The target is a lactococcin 972 family bacteriocin from Latilactobacillus.

Target sequence: MASAQAASADIPIASGQMELTQGQTPIMSCISKGGGTWYSGFSGTKVYSQYYHGSKKHSATAKNGWGAGVRNTQKAGIWAYSSVNSTLTGNKTYWAVY

Starting antibody Fv, with each chain numbered sequentially: VH: EVQLVESGGGLVKPGGSLKLSCAASGFTFSSYVMSWVRQTPEKRLEWVAMIATERSFKYYPDSVKGRFTISRDNAKNTLYLQMSSLRSEDTAMYYCARGKKDRPFDYWGQGTLVTVSA VL: DIQMTQSPASQSASLGESVTITCLASQTVFAELAWYQQKPGKSPQLLIYAADKLADGVPSRFSGSGSGTKFSFKISSLQAEDFVSYYCQQYLELPYTFGGGTKLEIK

Computed backbone of the complex, before any changes:
């Protein structure tokens, strides 16, 4: 479906996200429909997204309630990890497969 | 009801300094993330500073980092932008804008003009 | 940094027609995209957030769609007051960046 330019690594073929509030039970682990493994939660003062895909380029993104977001993109077989300072509410985490 | 009123703009020579103010009313100022956004004479919009509800958390793009300082006084409902080492490319209309986690700029002031020329 | 490429830079249309404006992001911004309207001599006003959600008080003739890297903004049944400028903006990651704008002109 994508043209050669649209098939660049920046166009996801699958993705997911969640919103996180401090003091709620963090999401442990899940198998996304994108074929990878995604962890998302709080660690210390940070909110994090960690995603692994064995065969495709992929990324993990974390964004806090102030609007500060960080993305980490990795090639197949390497964990992608991102984190930012957490806020009480409005934290978001994302994964994407390319 | 919501008001954001910028002031402090003017004509300044390159290398000079200005401090902009934005007086806020009609909402709980301390609960909003505040930003400065400028519009160049070519009508391009550029975000130039953000300060979170925790006033120690601030962010700047590389084009102004080290030259501009954003600050807020929540007791006075006032946002500030200290500009130094001004250049001709800093000439713009400067807006203050408020935002939330899912709406970055839901209200904008009317702007204050900064002109940097010899 | 994420570049936002907005097209067209200008567009002519008649009252009652529909127009579509496009923004392309250099990297996925998921759904973290906003659209603003700016009337001459005024500051921008938020129309659309989260790619497709209308801000409070915005008429339903305005709509947004898209996710990832390609976003569209549509005005149906153009009114006289709609012939002004429009900007997209990503807010996934800092620095926040804007499209170059689209000026809508009456034929």
């Amino acid at each position: 479906m994508a043209s050669a330019q649209a098939a660049s690594a920046d166009i996801p073929i699958a993705s997911g996200q969640m919103e996180l509030t401090q003091g709620q039970t963090p999401i442990m682990s899940c198998i996304s429909k994108g074929g990878g493994t995604w962890y998302s939660g709080f660690s210390g003062t940070k909110v994090y997204s960690q995603y692994y895909h064995g065969s495709k380029k992929h990324s993990a993104t974390a964004k806090n309630g102030w609007g500060a977001g960080v993305r980490n993109t990795q090639k197949a077989g390497i964990w992608a990890y991102s984190s930012v300072n957490s806020t009480l509410t409005g934290n978001k985490t994302y994964w994407a497969v390319y | 009801e919501v008001q954001l009123v910028e002031s402090g703009g003017g004509l300044v020579k390159p290398g000079g300094s200005l401090k902009l103010s934005c007086a806020a009313s009609g909402f709980t100022f301390s609960s909003y993330v505040m930003s400065w956004v400028r519009q160049t004479p070519e009508k391009r919009l550029e975000w130039v500073a953000m300060i979170a509800t925790e006033r120690s958390f601030k962010y700047y793009p590389d084009s102004v980092k080290g030259r501009f300082t954003i600050s807020r006084d929540n007791a006075k409902n006032t946002l500030y932008l200290q500009m130094s080492s001004l250049r001709s490319e800093d000439t713009a209309m400067y807006y203050c804008a408020r935002g939330k986690k899912d709406r970055p700029f839901d209200y904008w002031g009317q702007g204050t003009l900064v002109t940097v020329s010899a | 940094d994420i570049q936002m490429t907005q097209s067209p830079a200008s567009q002519s249309a008649s009252l009652g027609e529909s127009v579509t404006i496009t923004c392309l992001a250099s990297q996925t911004v998921f759904a973290e995209l906003a659209w603003y309207q700016q009337k001459p001599g005024k500051s921008p006003q938020l129309l659309i957030y989260a790619a497709d959600k209308l801000a409070d008080g915005v008429p339903s003739r305005f709509s947004g769609s898209g996710s990832g890297t390609k976003f569209s903004f549509k005005i149906s049944s153009l009114q006289a007051e709609d012939f002004v400028s429009y900007y997209c903006q990503q807010y996934l990651e800092l620095p926040y960046t804007f499209g170059g704008g689209t000026k809508l002109e009456i034929k």

Every structure and outcome here is a computer prediction, not a laboratory measurement.

## Mutant 1

Problem: Heavy Phe57, in CDR-H2, rests against target Trp66. What follows from changing phenylalanine 57 to tyrosine?

Solution: The mutant is predicted to bind much more tightly and becomes the current lead. The ring keeps Trp66 and adds packing and a hydrogen bond with target Asn85, while heavy Met50 meets target Ala68. A hydroxyl may suit this partly polar spot better than a bare ring.

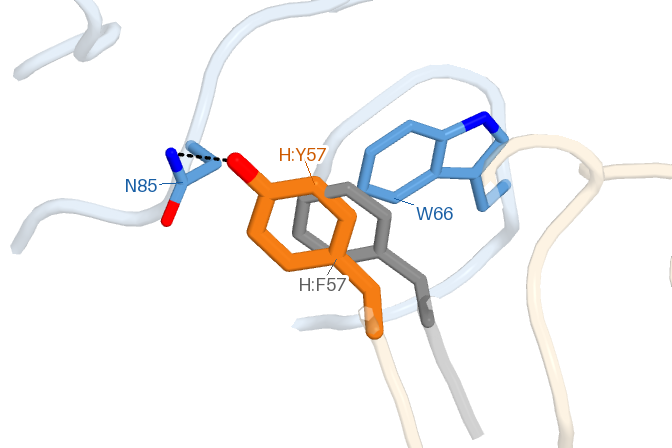
Heavy phenylalanine 57 to tyrosine beside target Trp66 and Asn85, with the old side chain gray, the new one orange and the target's residues blue. These views use one predicted model apiece and draw its polar contacts as dashes; the description keeps to bonds found in a majority of the models.

## Mutant 2

Problem: Light Phe30, in CDR-L1, lies across target Ser15, Tyr94 and Ala96. How does phenylalanine 30 to leucine fare?

Solution: Predicted binding is much weaker. Leucine reaches only Tyr94, and light Leu92 loses target Thr61. Covering this patch of strands probably takes a broad, flat ring.

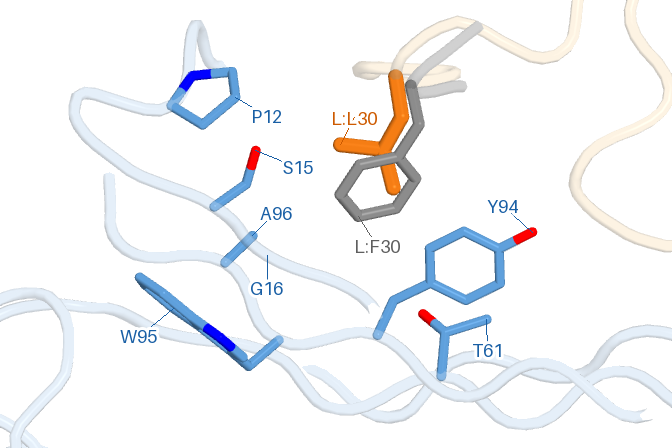
Light phenylalanine 30 to leucine, with target Ser15, Tyr94 and Ala96.

## Mutant 3

Problem: Heavy Val33, in CDR-H1, touches target Trp66. Light Thr28 contacts target Pro12 and Tyr98, and its backbone hydrogen-bonds to target Arg71. What if heavy valine 33 goes to phenylalanine and light threonine 28 to glutamine?

Solution: The pair is expected to hurt badly. Both positions keep their partners, so the contacts do not explain the drop or show which swap causes it.

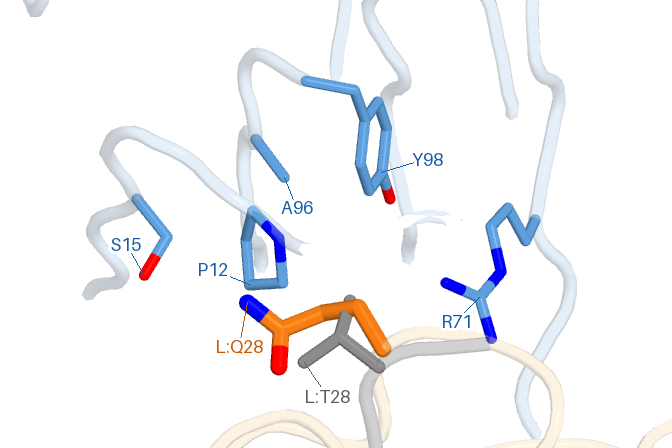
Light threonine 28 to glutamine, near target Pro12, Arg71 and Tyr98.

## Mutant 4

Problem: Light Val29 has no lasting target contact, while neighboring Phe30 covers target Ser15, Tyr94 and Ala96. What comes of valine 29 to tryptophan with phenylalanine 30 to tyrosine?

Solution: This mutant is predicted to bind far more weakly. Trp29 only grazes target Arg71, and Tyr30 keeps just Tyr94. Light Gln27 and Leu92 also lose contacts. The bulky tryptophan may displace the loop, though neither swap is tested alone.

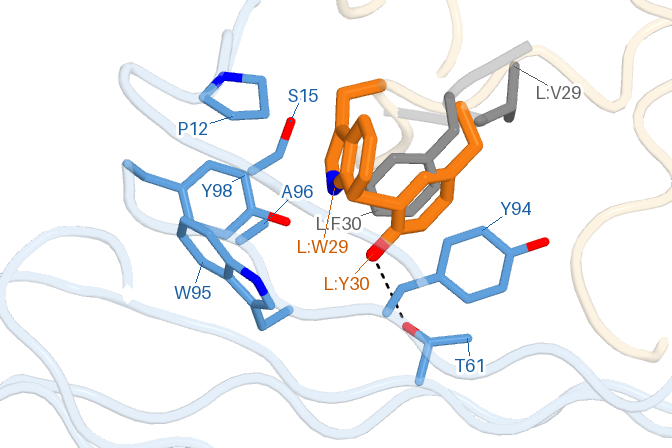
Light valine 29 to tryptophan and phenylalanine 30 to tyrosine, with target Ser15, Tyr94 and Ala96.

## Mutant 5

Problem: Heavy Ala52, in CDR-H2, sits against target Trp66. What does alanine 52 to asparagine do?

Solution: It is expected to hurt considerably. Asn52 still touches Trp66, but heavy Thr53 loses its hydrogen bond to that residue, and heavy Tyr57 stops packing against target Asn85. A larger, polar side chain seems to disturb the fit around the tryptophan.

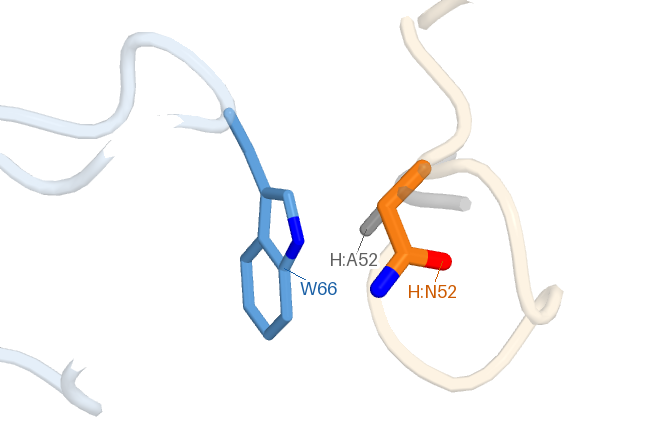
Heavy alanine 52 to asparagine, beside target Trp66.

## Mutant 6

Problem: Heavy Val33 contacts target Trp66. Light Leu94, in CDR-L3, touches target Ala68 and shares a backbone hydrogen bond with target Gly69. What happens with heavy valine 33 to isoleucine and light leucine 94 to arginine?

Solution: Much weaker binding is predicted, and the complex has no reliable placement from which to read new contacts. Crowding near Trp66 or a charge beside nonpolar Ala68 could be responsible.

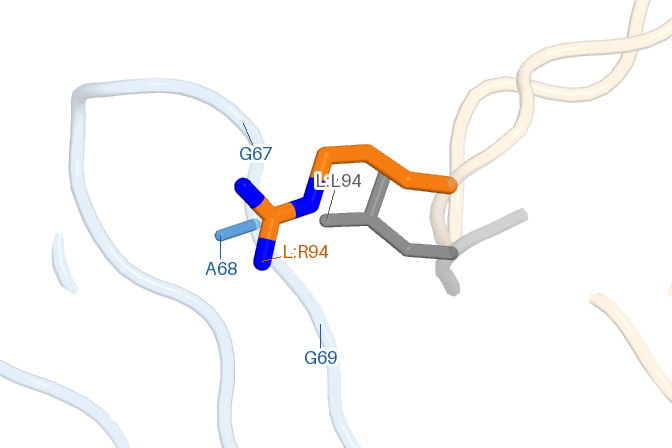
Light leucine 94 to arginine, with target Gly67, Ala68 and Gly69.

## Mutant 7

Problem: Heavy Val33 and Ala52 both border target Trp66. What is the effect of valine 33 to tryptophan plus alanine 52 to phenylalanine?

Solution: Together they are expected to hurt severely. The binding arrangement is again too uncertain to interpret. Two large rings plausibly fill the space that Trp66 needs.

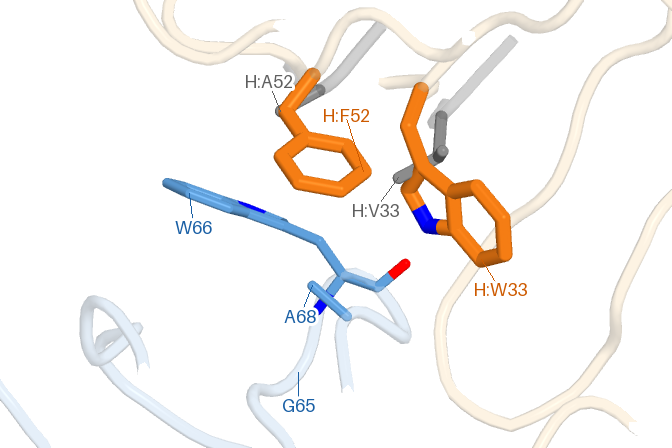
Heavy valine 33 to tryptophan and alanine 52 to phenylalanine, with target Gly65, Trp66 and Ala68.

## Mutant 8

Problem: Heavy Tyr59 touches target Ala68, and light Glu93 forms a salt bridge with target Arg71. How do heavy tyrosine 59 to phenylalanine and light glutamate 93 to lysine compare with the current lead?

Solution: They are predicted to weaken binding sharply. Phe59 keeps Ala68 and adds target Trp66, while Lys93 rests on target Gly69. Heavy Glu54 loses Trp66, and light Gln27 loses Arg71. Repulsion between the lysine and Arg71 is a likely cause, although the missing hydroxyl could also matter.

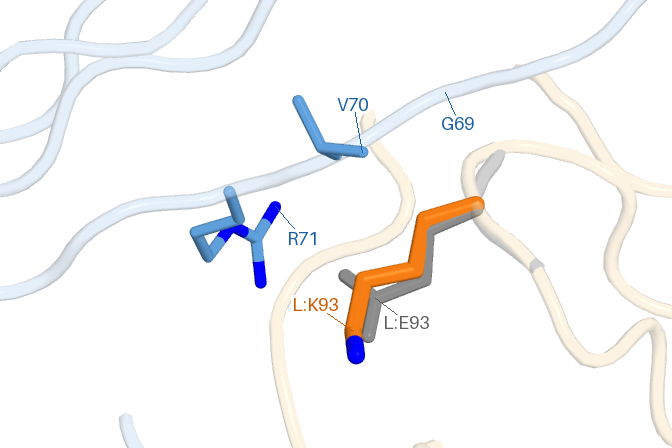
Light glutamate 93 to lysine, with target Gly69, Val70 and Arg71.

## Mutant 9

Problem: Light Tyr91, in CDR-L3, hydrogen-bonds to target Lys63 through its backbone. What results from tyrosine 91 to aspartate?

Solution: The mutant is predicted to bind more tightly and takes over as the current lead, keeping heavy Tyr57. Asp91 preserves the backbone bond and adds a salt bridge to Lys63, while light Glu32 gains packing against target Tyr94. The small acid probably helps by complementing the lysine's charge.

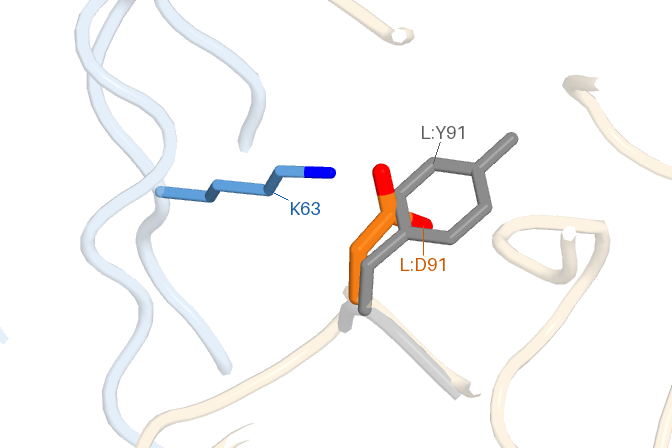
Light tyrosine 91 to aspartate, beside target Lys63.

## Mutant 10

Problem: Heavy Ala52 lies against target Trp66. What about alanine 52 to proline?

Solution: Predicted binding is essentially unchanged, so alanine stays. Pro52 keeps the Trp66 contact, and light Gln27 gains a hydrogen bond to target Arg71. Set beside the asparagine result, this suggests the position accepts compact, nonpolar residues.

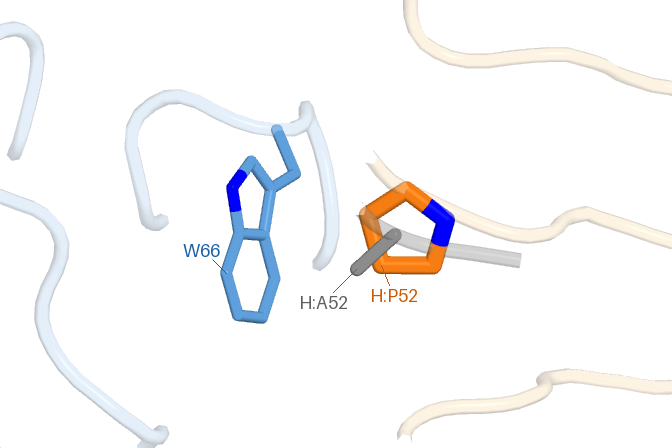
Heavy alanine 52 to proline, beside target Trp66.

## Mutant 11

Problem: Light Phe30 now contacts target Ser15, Tyr94, Trp95 and Ala96, and light Asp91 pairs with target Lys63. What follows from phenylalanine 30 to tyrosine with aspartate 91 to serine?

Solution: The mutant is predicted to bind about as well as the current lead, and neither swap is kept. Tyr30 holds all those partners except Trp95. Ser91 retains the backbone bond without the salt bridge, so that bridge appears dispensable here, unless the swaps offset each other. The tolerance of tyrosine also points toward Trp29 as the trouble in mutant 4.

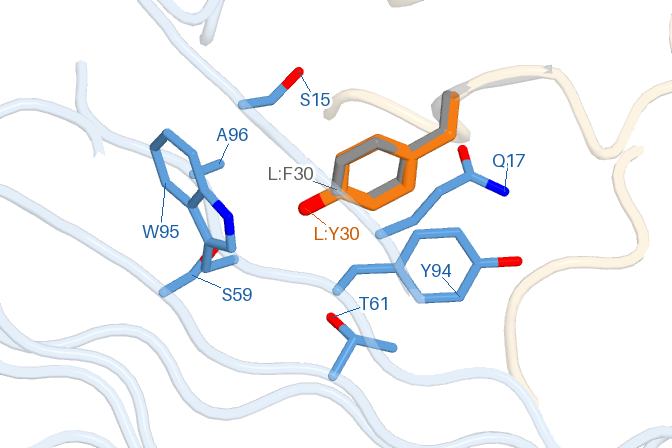
Light phenylalanine 30 to tyrosine, with target Ser15, Tyr94, Trp95 and Ala96.

## Mutant 12

Problem: Heavy Arg103, in CDR-H3, makes no consistent target contact, and light Glu93 is salt-bridged to target Arg71. What do heavy arginine 103 to isoleucine and light glutamate 93 to valine do?

Solution: The pair is expected to help, and both swaps join the current lead. Val93 trades the salt bridge for packing against target Gly69 and Val70, and light Gln27 hydrogen-bonds to Arg71. Ile103 has no regular contact either. Nonpolar packing may explain the gain, but so might removing a positive charge from a binder that faces several basic residues.

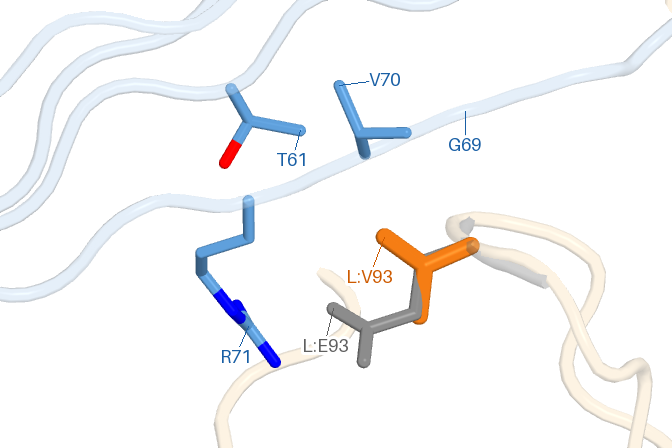
Light glutamate 93 to valine, with target Gly69, Val70 and Arg71.

## Mutant 13

Problem: Heavy Tyr57 contacts target Trp66 and Asn85, and heavy Tyr59 contacts target Ala68. What if tyrosine 57 goes to arginine and tyrosine 59 to proline?

Solution: Binding is predicted to be far weaker. Arg57 just brushes Asn85, Pro59 has no stable contact, and heavy Thr53 and Glu54 lose their hold on Trp66. The swaps likely reshape CDR-H2, perhaps because proline restricts the backbone.

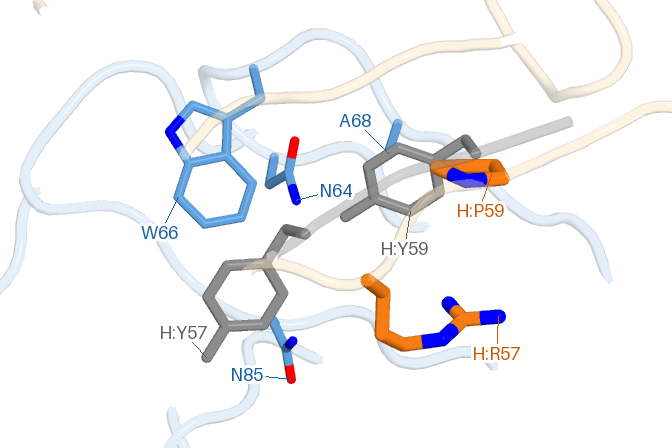
Heavy tyrosine 57 to arginine and tyrosine 59 to proline, with target Trp66, Ala68 and Asn85.

## Mutant 14

Problem: Light Val93 lies against target Gly69 and Val70. How does valine 93 to leucine fare?

Solution: It is expected to make little difference, and valine remains. Leucine keeps both contacts and reaches target Arg71, but light Gln27 stops packing on Arg71 and light Thr28 loses target Tyr98. The gains and losses may cancel.

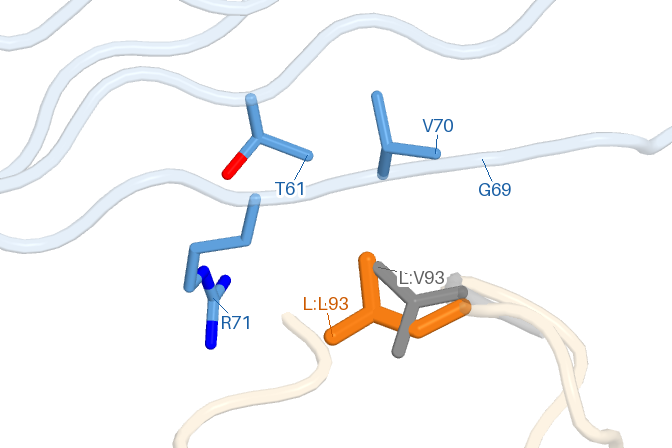
Light valine 93 to leucine, with target Gly69, Val70 and Arg71.

## Mutant 15

Problem: Light Leu92, in CDR-L3, nestles against target Thr61 and Tyr94. What comes of leucine 92 to aspartate?

Solution: This swap is expected to hurt greatly. Asp92 forms a salt bridge with target Arg71 but gives up both original contacts. The charge pair apparently cannot replace the leucine's hydrophobic packing.

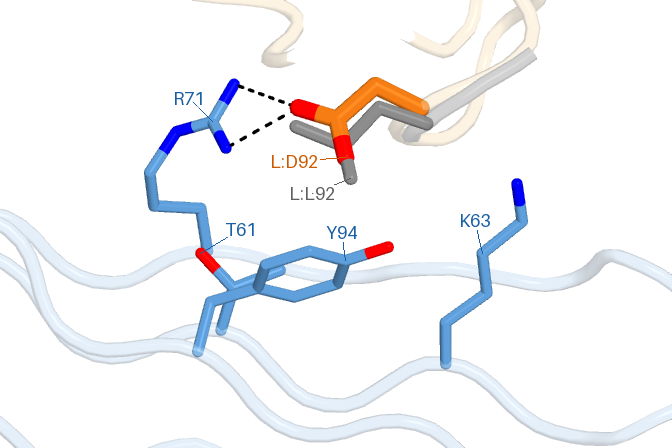
Light leucine 92 to aspartate, with target Thr61, Arg71 and Tyr94.

## Mutant 16

Problem: Light Glu32, in CDR-L1, salt-bridges target Lys63 and Lys92, and both hydrogen-bonds and packs with target Tyr94. Light Leu94 meets target Ala68 and Gly69. What happens with glutamate 32 to aspartate and leucine 94 to arginine?

Solution: The mutant is predicted to bind much more weakly. Asp32 keeps Lys63 and the hydrogen bond but loses Lys92 and the packing, probably because it is too short. Arg94 preserves the leucine's contacts, yet it also appears in mutant 6 and may share the blame.

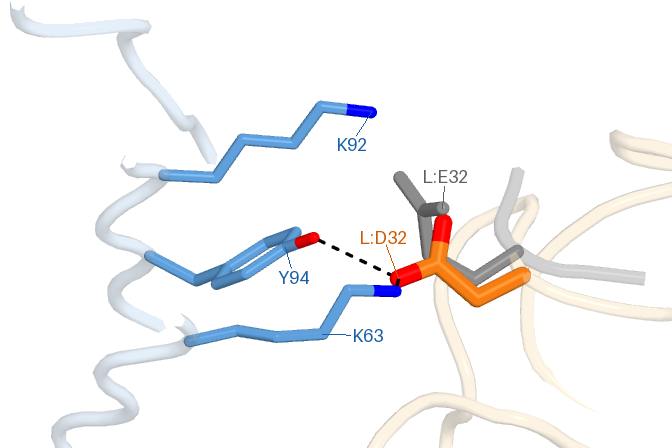
Light glutamate 32 to aspartate, with target Lys63, Lys92 and Tyr94.

## Mutant 17

Problem: Heavy Tyr57 packs against target Trp66 and Asn85. What is the effect of tyrosine 57 to serine?

Solution: Predicted binding holds roughly level, and tyrosine is retained. Serine touches only Trp66, so neither the ring nor the Asn85 contact seems essential in this lead. Serine and tyrosine share a hydroxyl that phenylalanine lacks, but the contacts do not fully explain the large gain in mutant 1.

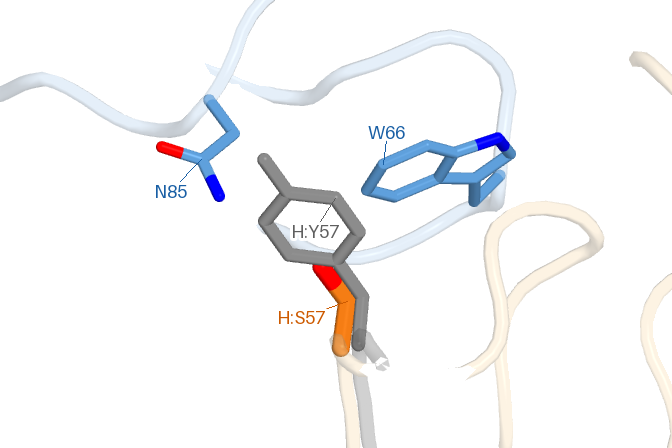
Heavy tyrosine 57 to serine, with target Trp66 and Asn85.

## Mutant 18

Problem: Heavy Glu54 leans on target Trp66, and light Phe30 covers target Ser15, Tyr94 and Ala96. What results from heavy glutamate 54 to aspartate with light phenylalanine 30 to arginine?

Solution: A large loss of binding is predicted. Asp54 hardly reaches Trp66, and heavy Thr53 loses its hydrogen bond there. Arg30 keeps Tyr94 and hydrogen-bonds to target Ser15 and Gln17, but loses Ala96. Packing thins at both sites, so either swap could be responsible.

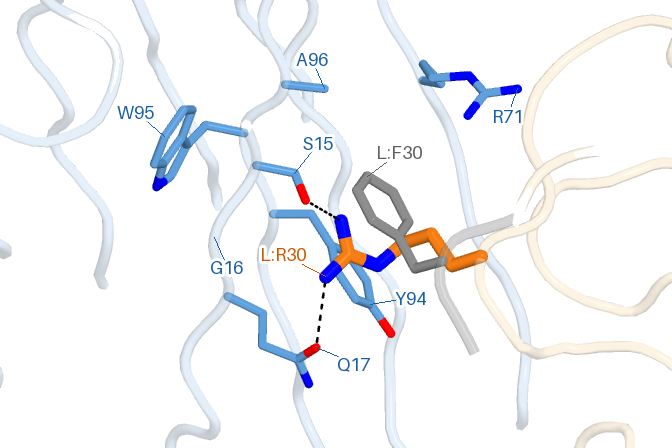
Light phenylalanine 30 to arginine, with target Ser15, Gln17, Tyr94 and Ala96.

## What the target wants

Mutant 12 is the best overall, predicted to bind much more tightly than the start through a confidently modelled interface. It carries heavy Tyr57 and Ile103 with light Asp91 and Val93.

Final sequence: VH: EVQLVESGGGLVKPGGSLKLSCAASGFTFSSYVMSWVRQTPEKRLEWVAMIATERSYKYYPDSVKGRFTISRDNAKNTLYLQMSSLRSEDTAMYYCARGKKDIPFDYWGQGTLVTVSA VL: DIQMTQSPASQSASLGESVTITCLASQTVFAELAWYQQKPGKSPQLLIYAADKLADGVPSRFSGSGSGTKFSFKISSLQAEDFVSYYCQQDLVLPYTFGGGTKLEIK

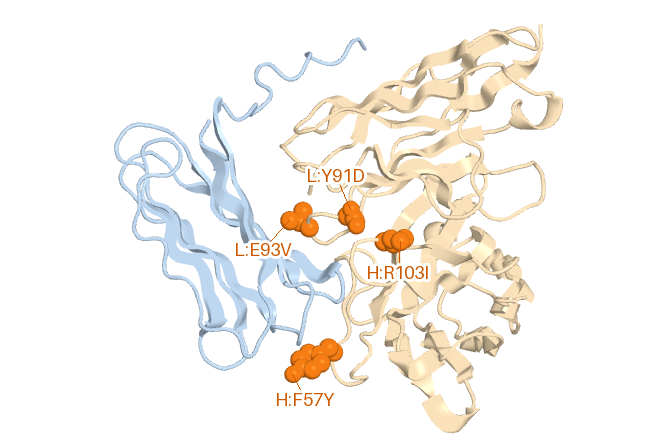
The whole final complex, with the target pale blue, the binder pale orange and side chains that differ from the start as orange spheres.

Around target Trp66, the predictions favor compact nonpolar residues on the heavy chain: valine at 33 and alanine or proline at 52. Heavy Thr53 supplies a hydrogen bond, Glu54 and Tyr59 add packing on this target loop and nearby Ala68, and position 57 accepts tyrosine or serine.

On the target's strands, they favor an aromatic ring at light 30 over Ser15, Tyr94 and Ala96, and leucine at light 92 against Thr61 and Tyr94. Valine or leucine at light 93 and leucine at light 94 cover the stretch from Ala68 to Val70. Acids suit the target's lysines: light Glu32 reaches both Lys63 and Lys92, light Asp91 pairs with Lys63, and heavy Asp102 with Lys92.

The clearest swaps to avoid are leucine at light 30, aspartate at light 92 and asparagine at heavy 52. With less certainty, since they come only in pairs, the predictions also disfavor extra bulk at heavy 33 or light 29, shorter acids at light 32 or heavy 54, proline at heavy 59, and positive charges at light 30, 93 or 94.